The target is a DUF2188 domain-containing protein from Pseudomonadota, and the sequence shown may be just one domain of it. The site comprises a long loop, one face of a helix and a small part of a strand.

Target sequence: MPTEQIGQYEIEYSGVQLADGKEWTAHVAIFGPSHNPMHRNSIFPEQRISVEHTYPSQQEAEAEGRRFAMEKVEEHGR

Starting minibinder, 77 residues: SIPQEIENFKRAIAQNMRSVKKRFPGMSAKKMRKYVRAALAENVPRFKAHMRQQHPHHQQPIPLSADEAADFALARL

A model of the two together, with the target as the first chain:
């Protein structure tokens, strides 16, 4: 699962393949600043995003997940 | 805490659905409600599975239904 550290935030994004073997769904989780390494601060619990859309590849689903997560981090950090 | 994680999930779903509405601003309220319900039918079970994994000693049901989460999100569109 691709992850990135953006300042004090951590984003996770993934593509999940549907049963048809052809379509992928985009998923995102975001964790905010935490002073306790044993407990992650989940500010956006893992969920499917862009539920109106499927993607033709894992890369495209991951790219949308990343774009969405970056947008939410910017909004939270304001 | 479990109540805070539930609140964070409901807020996150509302943010997710507002992004869909922003992308398709001409969508009817009926169709938007359908998308919200579809998203929660998928995401509430995933959230509950995640909560069981994160809180293995918590044996009580996670107090969140798909309908409750949908109503929460729809009210915030």
């Amino acid at each position: 699962m691709p992850t990135e550290q953006i300042g004090q935030y951590e984003i996770e994004y993934s593509g999940v393949q549907l049963a048809d073997g052809k379509e992928w769904t985009a998923h995102v989780a975001i964790f905010g600043p935490s002073h306790n390494p044993m407990h992650r601060n989940s500010i956006f619990p893992e969920q499917r995003i862009s539920v109106e859309h499927t993607y033709p590849s894992q890369q495209e689903a991951e790219a949308e997940g990343r774009r969405f997560a970056m947008e939410k981090v910017e909004e939270h950090g304001r | 805490s479990i109540p805070q994680e539930i609140e964070n999930f409901k807020r996150a779903i509302a943010q997710n659905m507002r992004s869909v509405k922003k992308r398709f601003p001409g969508m009817s309220a009926k169709k938007m409600r359908k998308y919200v319900r579809a998203a929660l039918a998928e995401n509430v079970p995933r959230f509950k599975a995640h909560m069981r994994q994160q809180h293995p000693h918590h044996q009580q049901p996670i107090p969140l239904s798909a309908d409750e989460a949908a109503d929460f999100a729809l009210a915030r569109l």

Every structure and every effect on binding here is computed rather than measured. Each step edits the baseline, the best design so far. Edited residues always belong to the binder, and their contact partners to the target.

## Step 1: Position 15

Problem: Gln15Ser shortens a side chain in helix 1. The starting design has no reliable pose, so the contacts of Gln15 are unknown. What is the predicted net effect on binding?

Solution: A predicted net gain, and this becomes the baseline. Ser15 hydrogen bonds to target Lys72 through both backbone and side chain. A small hydroxyl group probably lets the helix sit close to that lysine.

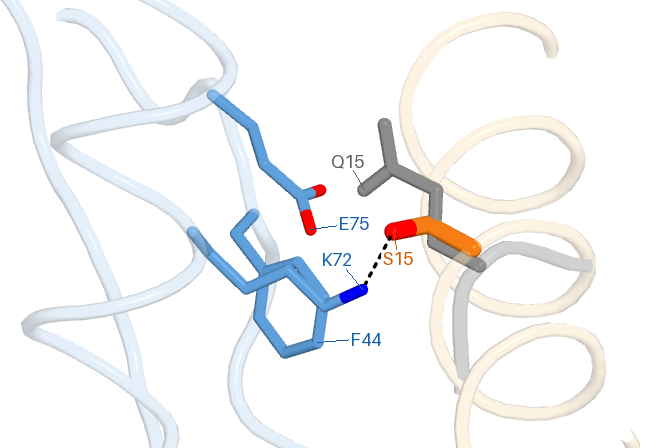
Gln15Ser near target Phe44, Lys72 and Glu75, with the old side chain gray, the new one orange and target residues blue. Throughout, dashed lines are the polar contacts of just the one model drawn; the text follows the consensus of the predictions, so the two can differ.

## Step 2: Positions 8, 16 and 46

Problem: Asn8 hydrogen bonds to the target's Ser42 backbone. Asn16 bonds to Gln47 and the Arg48 backbone and rests against Ile49 and Phe68. In helix 2, Arg46 forms a salt bridge with Glu46. Asn8Met + Asn16Gly + Arg46Gln would impair predicted recognition. True?

Solution: True, and severely: no reliable pose remains. Losing these polar contacts is a plausible cause, and glycine may also loosen helix 1, but the effects cannot be separated.

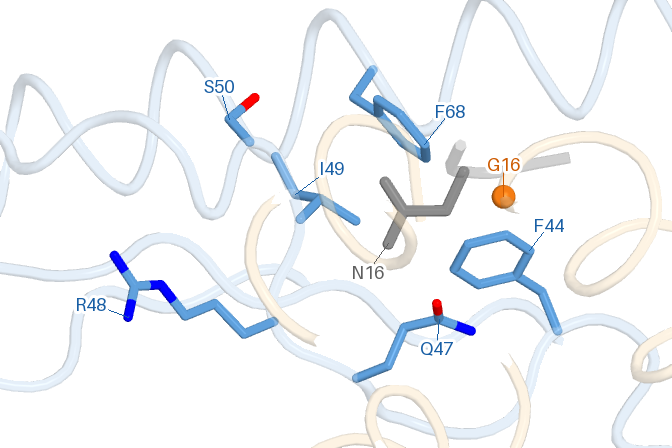
Asn16Gly laid onto the earlier pose, near target Gln47, Arg48, Ile49 and Phe68.

## Step 3: Position 19

Problem: Ser19, in helix 1, hydrogen bonds to target Lys72. Should Ser19Met be considered a predicted gain-of-binding variant?

Solution: No, predicted binding drops sharply, and the binder can no longer be placed with confidence. Methionine adds bulk and removes the hydroxyl, a change this particular baseline seems unable to absorb.

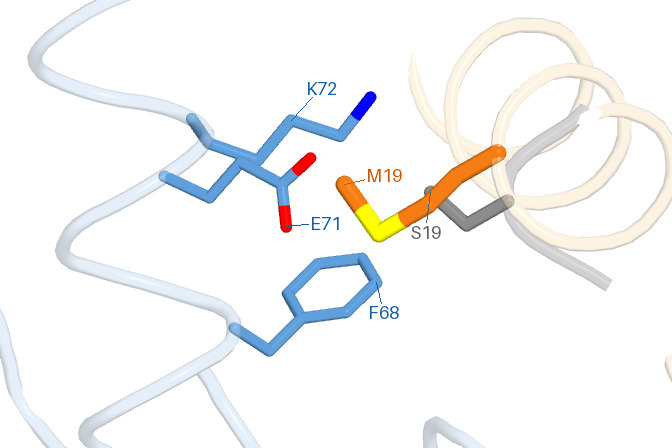
Ser19Met beside target Phe68, Glu71 and Lys72.

## Step 4: Positions 13 and 50

Problem: Ile13 in helix 1 only grazes target Gln47, and His50 in helix 2 makes no lasting contact. Compared with the baseline, does Ile13Phe + His50Arg improve predicted binding?

Solution: Yes, predicted binding improves greatly, and both edits are carried forward. Arg50 lies against target Glu46, forming a salt bridge and a hydrogen bond to its backbone, while binder Arg46 gains packing against His27. Phe13 still only grazes Gln47. The long, positive arginine is the likelier contributor, though it is not tested alone.

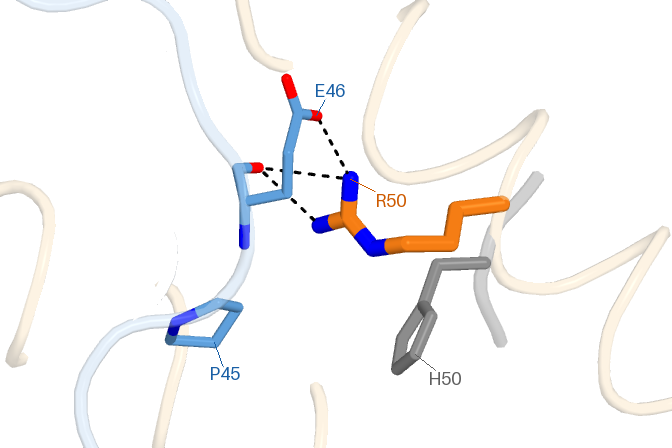
His50Arg beside target Pro45 and Glu46.

## Step 5: Positions 15, 16 and 50

Problem: Ser15 bonds to target Lys72, and Arg50 pairs with Glu46. Asn16 bonds to Gln47 and Arg48 while touching Phe44 and Phe68. What net effect on binding is expected from Ser15Asp + Asn16Tyr + Arg50Tyr?

Solution: A large predicted loss. Asp15 hardly reaches Lys72, Tyr16 meets Ile49, Phe68 and the Ser50 backbone, and Tyr50 rests on Phe31 and Glu46 without a salt bridge. Binder Asn8, Ser19 and Arg23 also lose contacts, suggesting a widely disturbed fit.

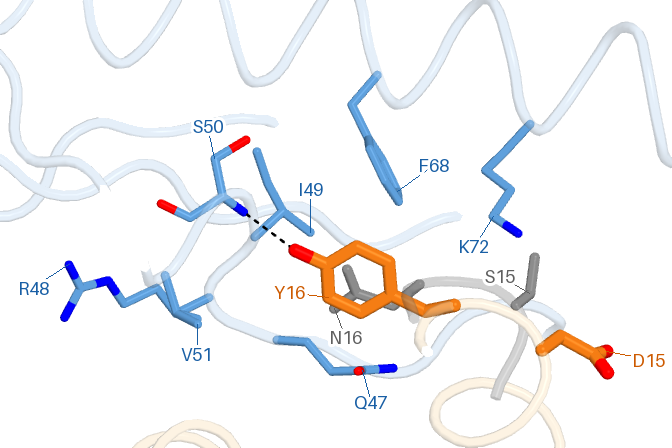
Asn16Tyr and Ser15Asp near target Gln47, Ile49, Ser50, Phe68 and Lys72.

## Step 6: Positions 35 and 42

Problem: In helix 2, Tyr35 packs against and hydrogen bonds to target Val51 and Glu52, while Glu42 forms a salt bridge with Arg48. Tyr35His + Glu42Asp would impair predicted recognition. True?

Solution: True, modelled recognition is badly impaired. His35 keeps only its packing against Glu52, and Asp42 just brushes His27 and Arg48, although binder Met17 gains contact with Val51. Both replacements are shorter, so lost reach may be the cause.

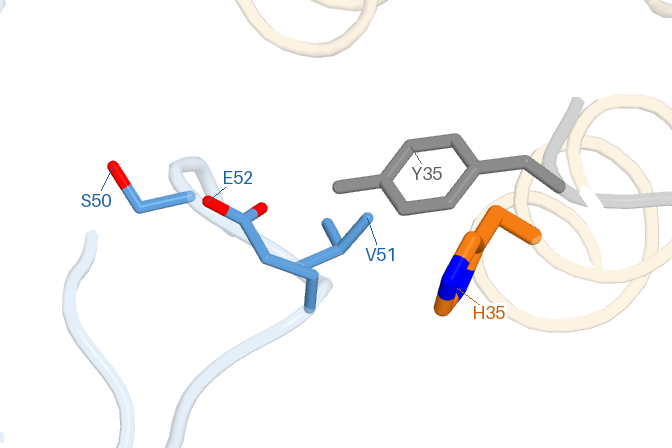
Tyr35His beside target Ser50, Val51 and Glu52.

## Step 7: Positions 15 and 58

Problem: Ser15 hydrogen bonds to target Lys72, while His58, in a loop, has no regular partner. Does Ser15Asp + His58Gln count as a predicted gain-of-binding variant?

Solution: No, it is predicted to lose binding. Asp15 trades the hydrogen bonds for a salt bridge with Lys72, but sits near the negative Glu75. Gln58 remains unengaged, so repulsion at position 15 is a reasonable suspect.

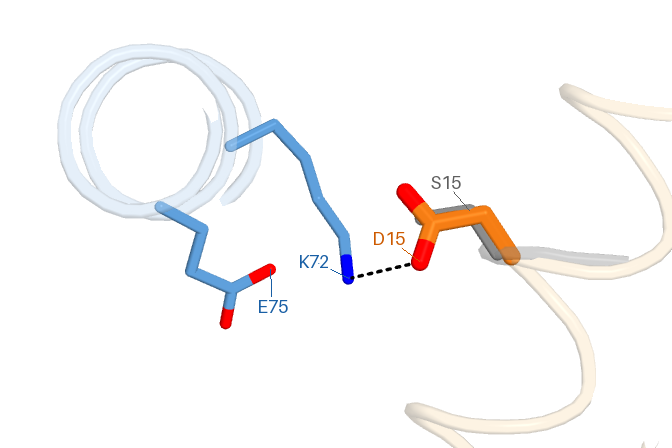
Ser15Asp beside target Lys72 and Glu75.

## Step 8: Positions 35 and 43

Problem: Tyr35 engages target Val51 and Glu52. Further along helix 2, Asn43 lies against Gln47 and Arg48 and bonds to the latter's backbone. Does Tyr35Trp + Asn43His improve on the baseline's predicted binding?

Solution: No, predicted binding declines steeply. His43 preserves the asparagine's contacts, and Trp35 still reaches Val51 and Glu52 but no longer bonds to their backbone. Binder Asn8, Ala39 and Glu42 lose packing, perhaps because the larger side chains push the binder outward.

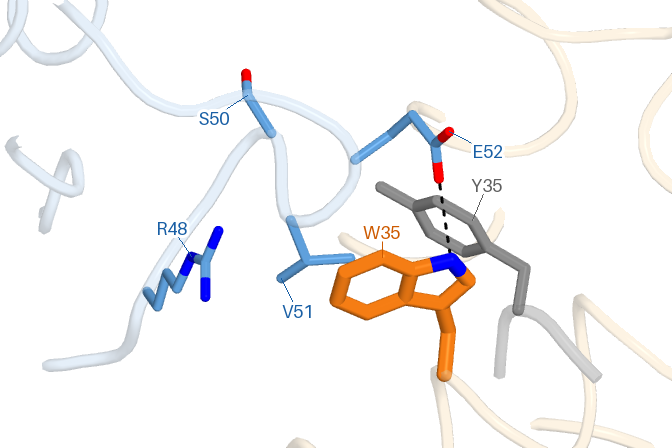
Tyr35Trp near target Arg48, Ser50, Val51 and Glu52.

## Step 9: Position 23

Problem: Arg23, in helix 1, forms salt bridges with target Glu52 and Glu64, while lying near the positive Arg67. What is the computed net effect of Arg23Val on binding?

Solution: A computed net loss. Val23 keeps no stable contact with the target. Attraction to the glutamates apparently outweighs any repulsion from Arg67.

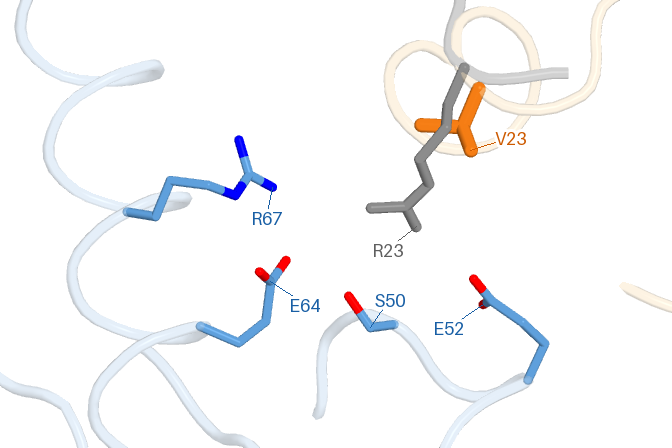
Arg23Val near target Glu52, Glu64 and Arg67.

## Step 10: Positions 13, 22 and 43

Problem: Phe13 skims target Gln47, Lys22 in helix 1 has no consistent partner, and Asn43 engages Gln47 and Arg48. Phe13Leu + Lys22Met + Asn43Val would impair predicted recognition. True?

Solution: True, the predicted loss is large and leaves no trustworthy pose. A valine side chain cannot hydrogen bond to the Arg48 backbone, which makes position 43 the leading suspect, though the other edits may contribute.

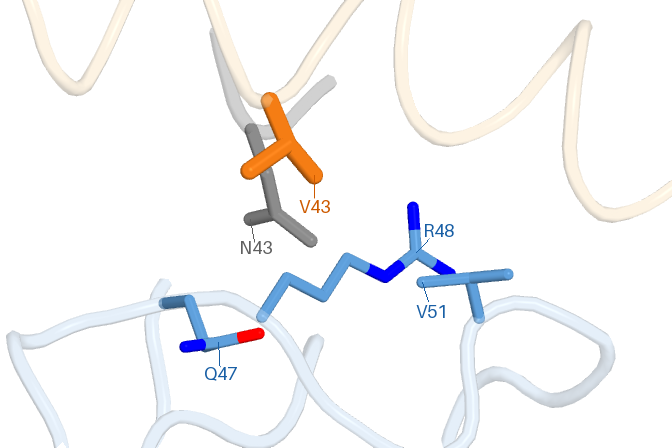
Asn43Val laid onto the earlier pose, near target Gln47, Arg48 and Val51.

## Step 11: Positions 8, 19 and 46

Problem: Asn8 contacts target Ser42 and Pro45, Ser19 bonds to Lys72, and Arg46 engages His27 and Glu46. Should Asn8Thr + Ser19Met + Arg46Leu be expected to gain binding?

Solution: No, predicted binding is about neutral, and the baseline stays. Thr8 rests on Ile43 and Pro45, Met19 lies across Phe68, Glu71 and Lys72, and Leu46 scarcely meets His27 and Arg48. Binder Ser15 and Asn16 lose backbone hydrogen bonds, which the new packing may offset. Ser19Met is costly in step 3, so its effect seems to depend on the surrounding sequence.

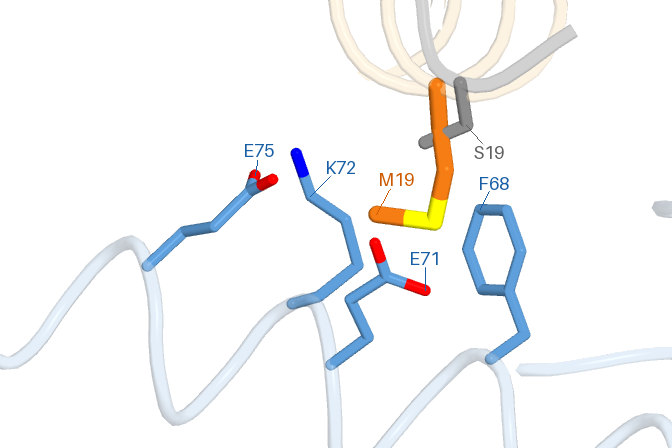
Ser19Met near target Phe68, Glu71, Lys72 and Glu75.

## Step 12: Positions 24, 35 and 58

Problem: Phe24, in a loop, leans on target Glu52, Tyr35 packs against and bonds to Val51 and Glu52, and His58 is unengaged. Compared with the baseline, does Phe24Lys + Tyr35Leu + His58Gln improve predicted binding?

Solution: Yes, predicted binding improves, and all three edits join the baseline. Lys24 lies against Glu52, Leu35 touches Val51, and Gln58 has no partner. Binder Met17 and Val20 now reach Val51 and Glu52, respectively. Leucine may allow snugger nonpolar packing, and lysine may suit the acidic neighbour, but neither is isolated.

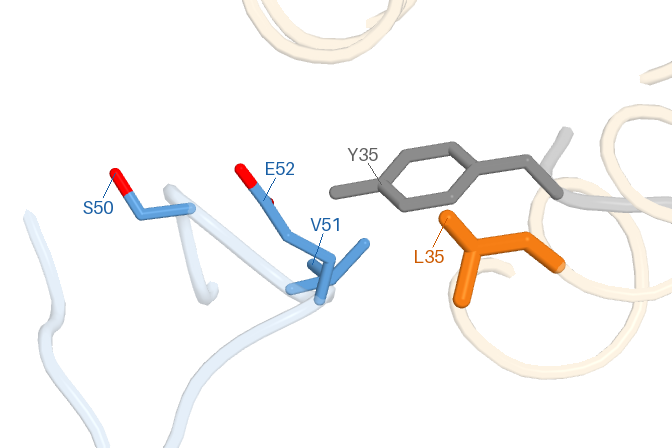
Tyr35Leu beside target Ser50, Val51 and Glu52.

## Step 13: Positions 13 and 50

Problem: Phe13 lightly touches target Gln47, and Arg50 forms a salt bridge with Glu46. What net effect on binding is predicted for Phe13Gln + Arg50His?

Solution: A large predicted loss. Gln13 gains a hydrogen bond to Gln47, but His50 loses hold of the target, and binder Asn8 and Asn43 lose packing. As in step 4, the arginine looks important, though position 13 again changes with it.

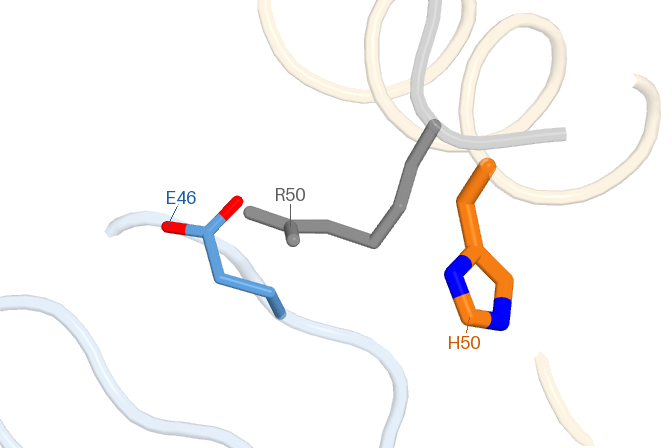
Arg50His beside target Glu46.

## Step 14: Positions 8 and 42

Problem: Asn8 bonds to the target's Ser42 backbone and touches Pro45, while Glu42 pairs with Arg48. Asn8Trp + Glu42Tyr would impair predicted recognition. True?

Solution: True, modelled recognition suffers greatly. Trp8 only skims Ser42 and Pro45, and binder Phe47 loses contact with Pro45. Tyr42 bonds to Thr25 and His27 and still touches Arg48, but these contacts probably cannot make up for the lost salt bridge and backbone bond.

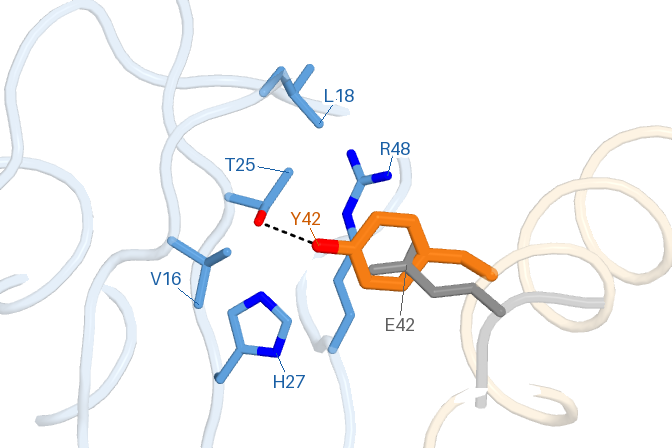
Glu42Tyr near target Thr25, His27 and Arg48.

## Step 15: Positions 9 and 23

Problem: Phe9, in helix 1, rests on target Pro45. Arg23 now bonds to Ser50 and pairs with Glu52, still near Arg67. Is Phe9Val + Arg23Ser a predicted gain-of-binding variant?

Solution: No, it loses predicted binding. Val9 still touches Pro45, though binder Asn8 no longer does, and Ser23 offers Glu52 a hydrogen bond in place of a salt bridge. Together with step 9, this suggests that length and positive charge help at position 23.

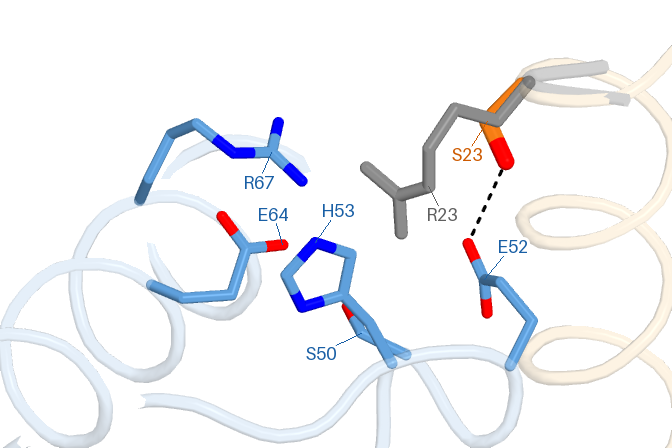
Arg23Ser near target Ser50, Glu52, Glu64 and Arg67.

## Step 16: Positions 5 and 8

Problem: Early in helix 1, Glu5 brushes target Pro45, and Asn8 contacts Ser42 and Pro45. Does the Glu5Ile + Asn8Trp version have better predicted binding than the baseline?

Solution: No, predicted binding declines sharply. Ile5 has no lasting contact, yet Trp8 spreads along Ser42 to Pro45 and bonds to the Ile43 backbone, and binder Ala12 gains contact with Pro45. The contacts do not explain the loss.

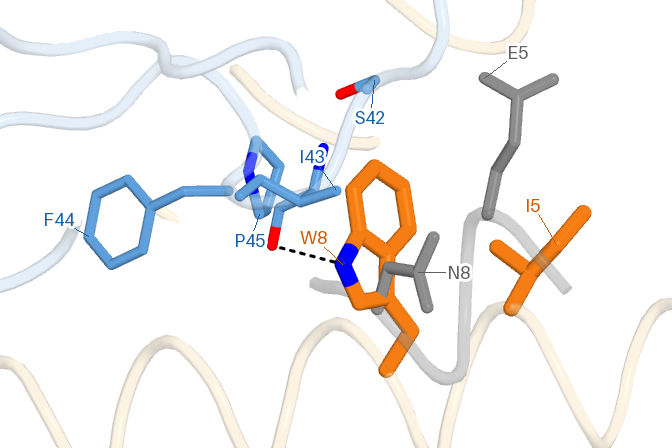
Asn8Trp and Glu5Ile near target Ser42, Ile43, Phe44 and Pro45.

## Step 17: Positions 9, 15 and 19

Problem: Phe9 sits against target Pro45, while Ser15 and Ser19 hydrogen bond to Lys72. What is the expected net effect of Phe9His + Ser15Glu + Ser19Ile on binding?

Solution: A large predicted loss, with no dependable pose. Replacing both serines with larger residues may spoil the fit around Lys72, although His9 could share the blame.

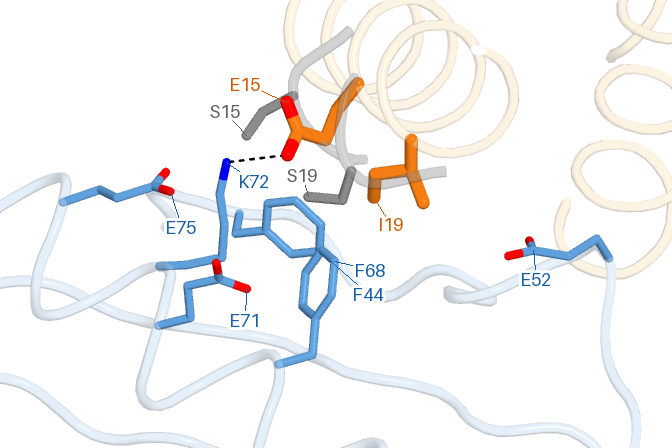
Ser15Glu and Ser19Ile near target Phe68, Glu71, Lys72 and Glu75.

## What the target wants

The best design comes from step 12 and carries Ile13Phe + Gln15Ser + Phe24Lys + Tyr35Leu + His50Arg + His58Gln. Its predicted binding is far better than the start's, and its interface is modelled with confidence.

Final sequence: SIPQEIENFKRAFASNMRSVKKRKPGMSAKKMRKLVRAALAENVPRFKARMRQQHPHQQQPIPLSADEAADFALARL

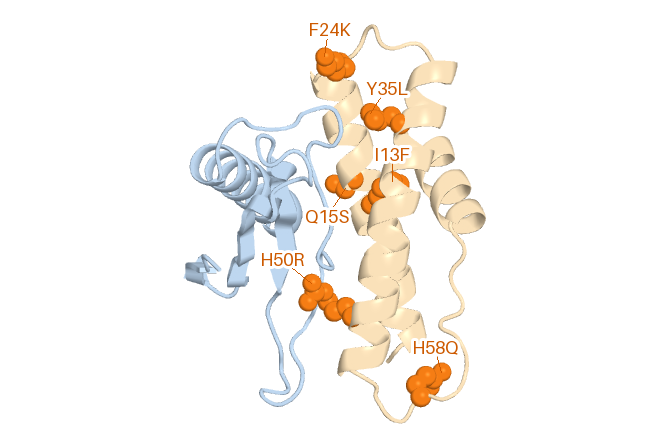
The final complex, with the target pale blue, the binder pale orange and side chains that differ from the start as orange spheres.

The predictions favor two helices that line the target's long loop with well-matched polar groups. Binder Asn8, Asn16 and Asn43 hydrogen bond to the loop's backbone, while the small hydroxyl side chains of Ser15 and Ser19 meet target Lys72. Long, oppositely charged side chains suit the loop's charges: binder Arg46 and Arg50 for target Glu46, binder Glu42 for target Arg48, and binder Arg23 for target Glu52. Nonpolar packing completes the fit, with binder Phe9 and Phe47 on target Pro45, and binder Met17, Leu35 and Ala39 on target Val51.

The predictions discourage acidic residues at binder position 15, short neutral ones at 23, tryptophan at 8, and replacing Asn16, Glu42, Asn43 or Arg50. Positions 8, 19 and 46 tolerate change in one combination. Only positions 15, 19 and 23 are edited alone, so the other preferences are less certain. Overall, the predictions favor preserving backbone hydrogen bonds and charge pairs over adding bulk for extra contact.